# Editing a nanobody against 5-carboxymethyl-2-hydroxymuconate isomerase

The target is 5-carboxymethyl-2-hydroxymuconate isomerase from the Telluria group of bacteria. The modelled binding site lies mainly on two helices and an adjoining loop.

Target sequence: MPHLRIEYTGNLDGHVDMQALCNVLCRTLTQFQDETGNSVFPLTGTRVLAYPAPYAAVADGADDRAFLYLLLRIAPGRPQPLLDAVGKALLAQVDCALAPVTALRSIRATLQFDEGRPVYEGKWASA

Starting nanobody: EVQLLESGGGEVQPGGSLRLSCAASGFSVSASDMSWYRQAPGKQREWVSVILSSGSGFYAESVKGRFTISRDNAKNTLYLQMSSLRAEDTAVYYCAKFEQEPVEPAREYWGQGTLVTVKP

The predicted pose of the binder on its target:
Amino acid sequence: MPHLRIEYTGNLDGHVDMQALCNVLCRTLTQFQDETGNSVFPLTGTRVLAYPAPYAAVADGADDRAFLYLLLRIAPGRPQPLLDAVGKALLAQVDCALAPVTALRSIRATLQFDEGRPVYEGKWASA
Amino acid sequence: EVQLLESGGGEVQPGGSLRLSCAASGFSVSASDMSWYRQAPGKQREWVSVILSSGSGFYAESVKGRFTISRDNAKNTLYLQMSSLRAEDTAVYYCAKFEQEPVEPAREYWGQGTLVTVKP
Repeated sequence: MPHLRIEYTGNLDGHVDMQALCNVLCRTLTQFQDETGNSVFPLTGTRVLAYPAPYAAVADGADDRAFLYLLLRIAPGRPQPLLDAVGKALLAQVDCALAPVTALRSIRATLQFDEGRPVYEGKWASA
Repeated sequence: EVQLLESGGGEVQPGGSLRLSCAASGFSVSASDMSWYRQAPGKQREWVSVILSSGSGFYAESVKGRFTISRDNAKNTLYLQMSSLRAEDTAVYYCAKFEQEPVEPAREYWGQGTLVTVKP
């Protein structure tokens, strides 16, 4: 279950194609192979969800300040070199998506991985 | 200054092979994490492969077993060996260097790209 959550400042709406960003990040995760050629993340368990903050303050509070916070939640047990490679592949896609907007906004992004085993996890699916 | 210059693209038949090169200057390839990306016409740029400074290499499922990322530290050059090429591999290929410390703006360095065309 990799769950990528994106929280971002609302002043990016209309300037960043957030659906396209979600699509390429999800594809990057599902395409990623480990050193033995096995998929790192299950296709059906991978999702990327993005949320505009209704209220935000960033750094010094200037109106052109923008921020994306990307949090990838994953199960434990993957080696650090693999996680490093995944993080770099994702962050480069963020760079590619944000580059056109940097003339209009002072943008920062942070990608963090949160690793843990849930105390309880139930799953429901329509099929 | 950091510069990346891709070469080795061209036209090839399905099933053929090409080796892409990325000549680097302004930094040491051996001390850096380096990547290949590609962008097909009308599509978003997609990740292909990464080699970490440690030497560990990782690949997208779409290219695993067909492409090999490598480097030559003496020549300060990154490579992508491509084999069993398919029409779907037609794209402009870019090499990229991940910035290890954030600078403003915090961005990867990209080359200009080299075109690979796999004829139908």

All structures and outcomes here come from computation, and none has been measured. Residues are numbered sequentially along each chain, without an antibody numbering scheme. Each mutant is built from the current lead, the best design so far, and compared with it.

## 1. R107P

What does proline do in place of this CDR3 arginine?

Result: The mutant ranks far lower than the start. Binder R107 only grazes target D95, yet with proline the model finds no reliable binding pose. So slight a contact does not explain the drop, though lost charge or altered loop shape might.

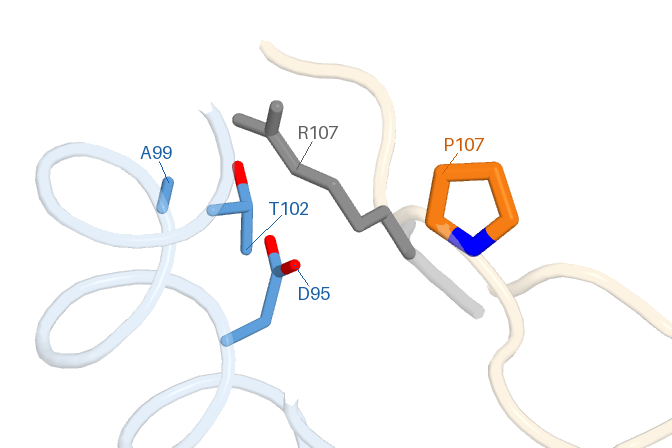
R107P near target D95, A99 and T102, with the old side chain gray, the new one orange and target residues blue. Dashes in these pictures mark polar contacts in a single prediction; the text goes by what most predictions agree on, which may be fewer bonds.

## 2. V50Y/F58W

How do two larger aromatic side chains fare in CDR2?

Result: This is a much poorer predicted binder, with no dependable pose. In the current lead, binder V50 rests against target A85, while binder F58 lies among target F32, E35, P81, L82 and A85. Crowding is plausible, but this mutant cannot separate the two edits.

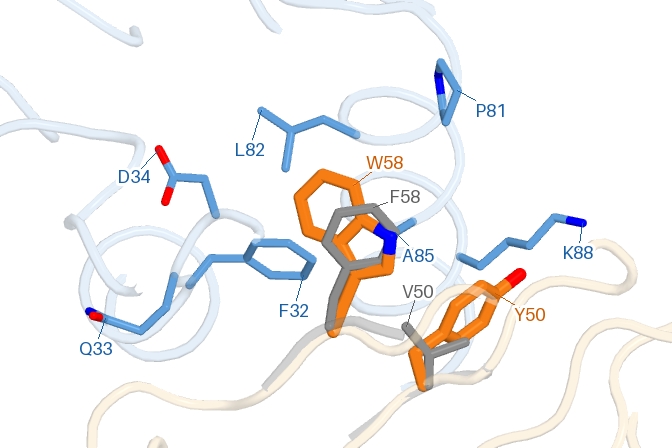
V50Y/F58W laid onto the earlier pose, with target F32, P81, L82 and A85.

## 3. F58G

What happens when binder position 58 has no side chain?

Result: F58G scores far below the start and cannot be placed confidently. Glycine removes the ring that meets target F32, P81, L82 and A85, probably leaving this nonpolar patch uncovered.

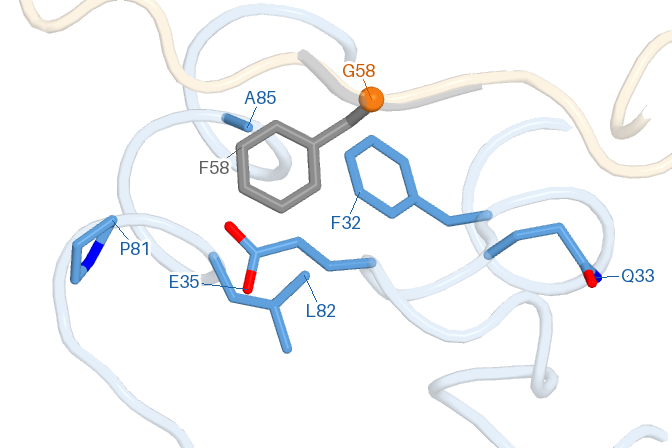
F58G laid onto the earlier pose, beside target F32, P81, L82 and A85.

## 4. D33W

How does tryptophan compare with aspartate in CDR1?

Result: The edit is expected to hurt badly. Binder D33 lies against target K88 and forms a salt bridge with it. Tryptophan is bulky and uncharged, and either property could explain why the pose becomes uncertain.

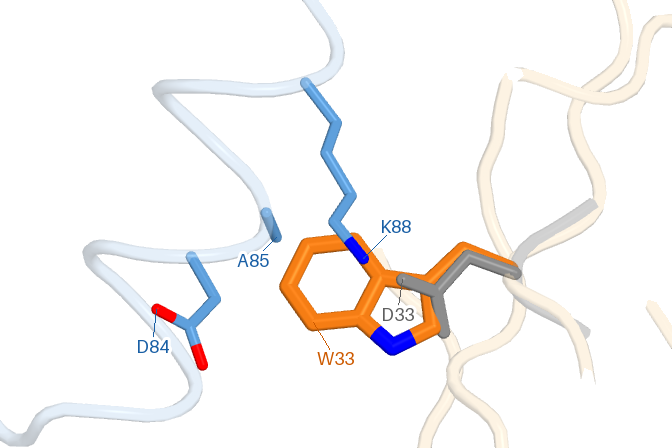
D33W overlaid on the earlier pose, with target D84, A85 and K88.

## 5. V50F

What if only position 50 of CDR2 grows?

Result: V50F ranks far lower, with no convincing pose. The small valine already reaches target A85, so a ring may not fit. This suggests that V50Y could have contributed to the drop in mutant 2.

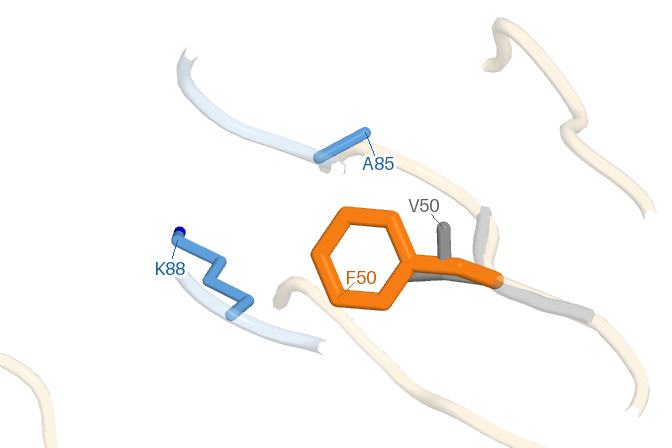
V50F overlaid on the earlier pose, with target A85 and K88.

## 6. R107N

What does a small polar residue do at this CDR3 position?

Result: It gives a much poorer predicted binder, again without a settled pose. Asparagine lacks proline's backbone constraint, so the shared cause is probably the loss of arginine, whose charge or length may support the loop or complement target D95.

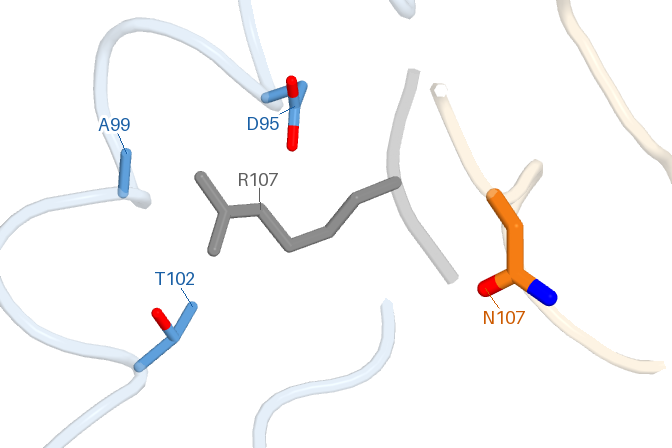
R107N with target D95, A99 and T102.

## 7. G57K

What follows from replacing a CDR2 glycine with lysine?

Result: G57K scores far above the start and becomes the current lead. Both residues merely brush target E35. Elsewhere, binder Y37 loses its hydrogen bond to the target A89 backbone, and binder L52 loses contact with target A85. The contacts do not explain the gain; replacing flexible glycine may steady CDR2.

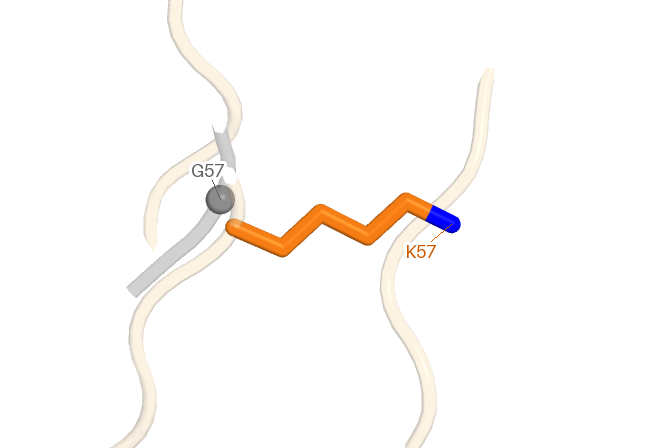
G57K, with no target residue close enough to draw.

## 8. S56A

What is the effect of removing the neighbouring serine's hydroxyl?

Result: The mutant ranks about level with the current lead and is not kept. Binder S56 hydrogen-bonds to target E35, which alanine hardly reaches. That bond appears to add little, perhaps because water can replace it.

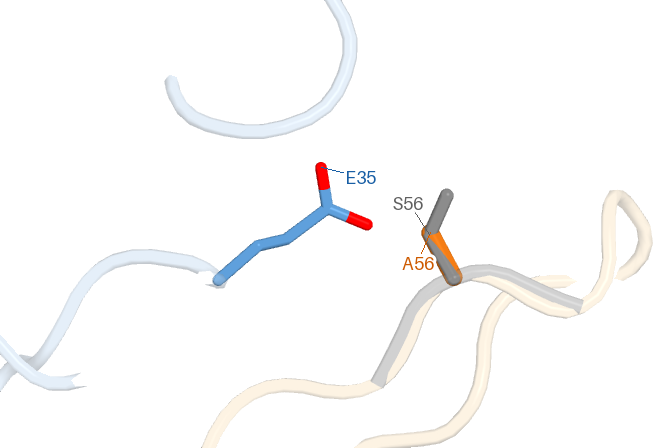
S56A beside target E35.

## 9. D33G

How does glycine fare at position 33 of CDR1?

Result: D33G is expected to hurt greatly, and the model no longer settles on a pose. Glycine cannot form the salt bridge to target K88. Since tiny and bulky replacements both fall far behind, the missing negative charge is the likeliest common cause.

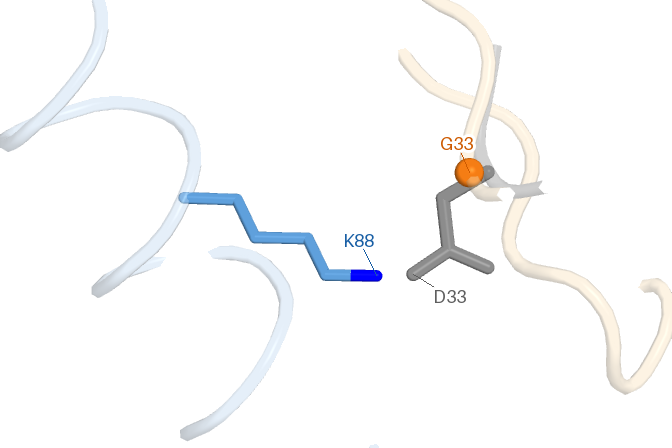
D33G beside target K88.

## 10. L52I/F58Y

What do two conservative CDR2 edits do together?

Result: The pair scores far below the current lead and yields no trustworthy pose. Before the edits, binder L52 touches target P81, part of the patch under binder F58. Isoleucine branches closer to the backbone and tyrosine adds a hydroxyl, so either could disturb the fit.

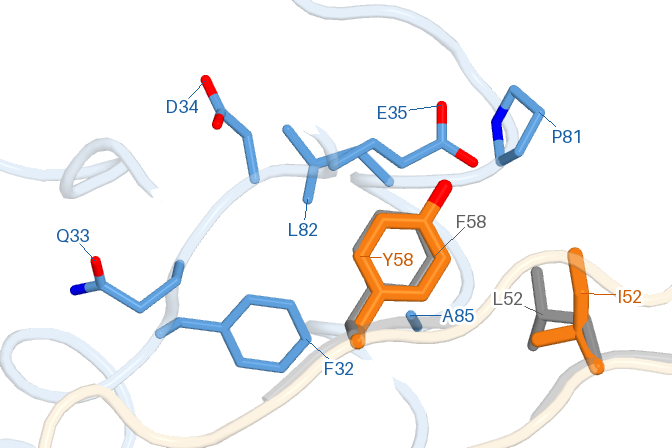
L52I/F58Y laid onto the earlier pose, with target F32, E35, P81 and A85.

## 11. F58L

How does leucine compare with phenylalanine at binder position 58?

Result: It ranks far lower, and its placement is uncertain. In the current lead, the ring spans target loop residues F32, D34 and E35 and helix residues P81, L82 and A85. Leucine is also hydrophobic, so the ring's flat shape and reach seem to matter.

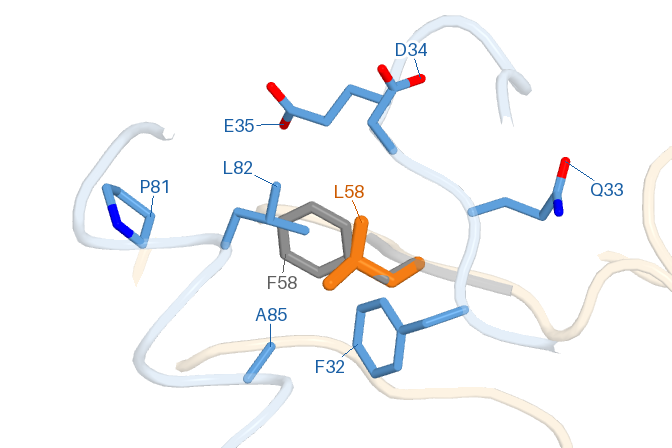
F58L overlaid on the earlier pose, with target F32, D34, L82 and A85.

## 12. F58Y

What does tyrosine do here on its own?

Result: F58Y scores about the same as the current lead, which stays in place. Tyrosine loses contact with target P81 but retains the rest of the patch. The drop in mutant 10 therefore points to L52I, alone or in combination with tyrosine.

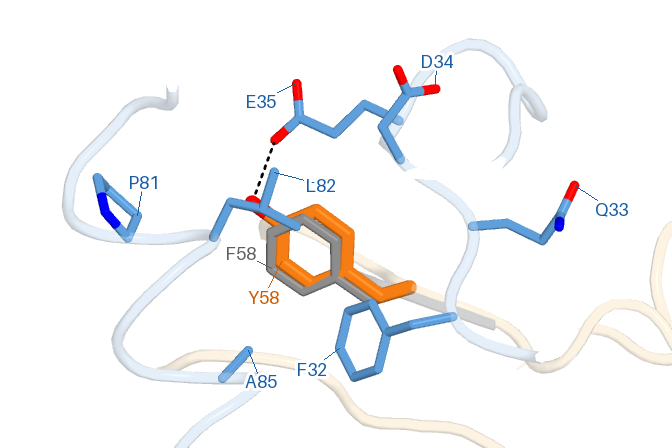
F58Y among target F32, D34, E35, P81, L82 and A85.

## 13. F58D

What about an acidic residue at the same position?

Result: F58D is a far poorer predicted binder and lacks a reliable pose. Aspartate removes the ring and would put a negative charge against nonpolar residues, close to the target's acidic D34 and E35. Both changes are probably costly.

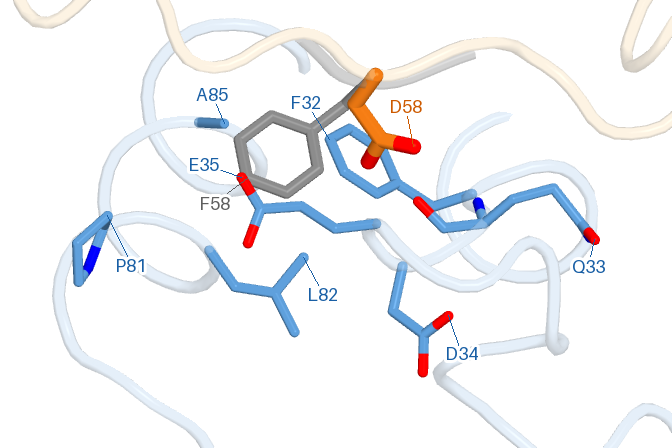
F58D laid onto the earlier pose, with target F32, D34, E35 and L82.

## 14. Y59D

How does aspartate fare one position further along CDR2?

Result: The mutant ranks far lower and cannot be docked with confidence. Binder Y59 makes a backbone-to-backbone hydrogen bond with target Q33. Aspartate could in principle make it too, so the tyrosine ring may help hold the binder's backbone in position.

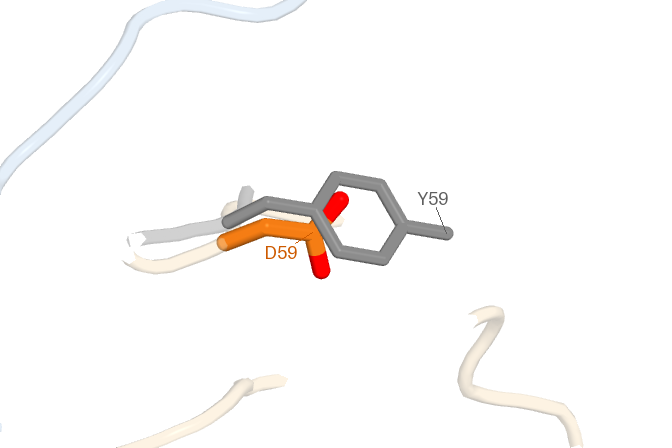
Y59D, with no target residue near enough to show.

## 15. E108V

What happens when a CDR3 glutamate becomes valine?

Result: E108V is expected to help, and joins G57K in the current lead. Both side chains lie against target A92 and D95, but valine may suit the alanine better and avoid repulsion from the aspartate. Binder Y37 regains its hydrogen bond to the target A89 backbone, while binder Q44 loses one to the target A20 backbone.

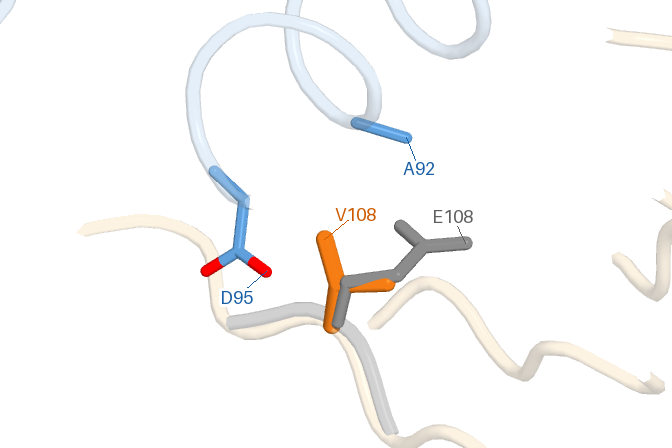
E108V beside target A92 and D95.

## 16. K57I/V103D

What comes of pairing isoleucine in CDR2 with aspartate in CDR3?

Result: The mutant ranks higher, and both edits are kept. Binder position 57 still only skims target E35, and position 103 has no lasting target contact before or after. Binder L52 regains target A85, and binder F58 gains packing against target P81. The hydrogen bonds from binder Y37 to target A89 and binder S56 to target E35 disappear. Improved CDR2 packing may outweigh those losses, but neither edit can be credited alone.

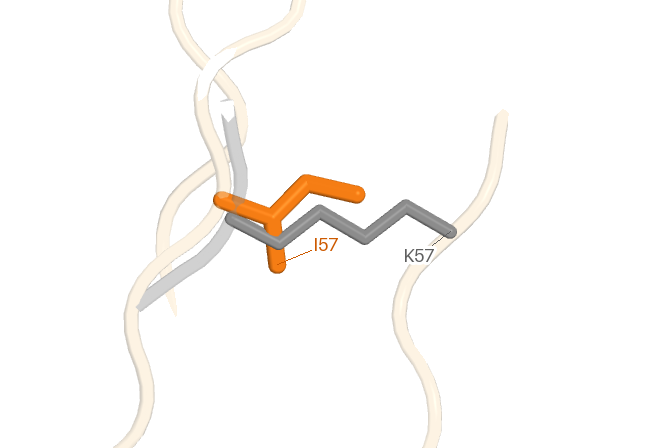
K57I, with no target residue within drawing range.

## The final design

The best design carries G57I/V103D/E108V relative to the start. It is a far better predicted binder, with a confidently modelled interface.

Final sequence: EVQLLESGGGEVQPGGSLRLSCAASGFSVSASDMSWYRQAPGKQREWVSVILSSGSIFYAESVKGRFTISRDNAKNTLYLQMSSLRAEDTAVYYCAKFEQEPDEPARVYWGQGTLVTVKP

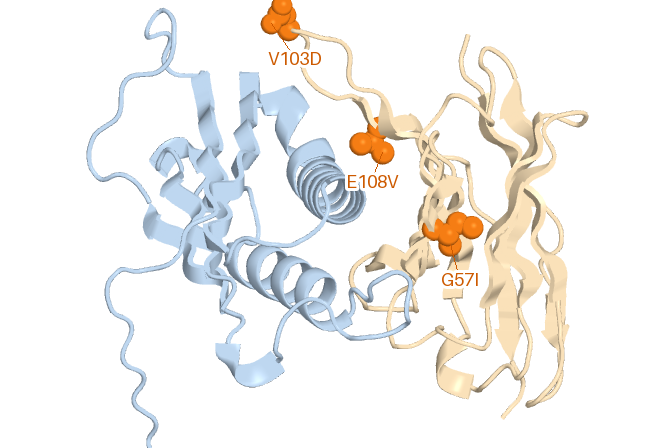
The final complex, with the target pale blue, the binder pale orange and side chains that differ from the start as orange spheres.

## What this target wants from a binder

The predictions favor phenylalanine or tyrosine at binder position 58, covering the patch around target F32, L82 and A85, and aspartate at binder position 33, facing target K88. They prefer valine to glutamate at binder position 108, beside target A92 and D95. They also favor a side chain at binder position 57 and retention of binder V50, L52, Y59 and R107.

Unedited positions complete the modelled interface, although their importance is untested. Binder E46 pairs with target R27, binder E61 and S62 hydrogen-bond to target Q31, and binder W47, F98 and W110 lay aromatic rings along the target helix that includes K88 to C96.

In the binder, the predictions argue against removing the ring at 58, adding one at 50, placing aspartate at 59, or losing the charged residues at 33 and 107.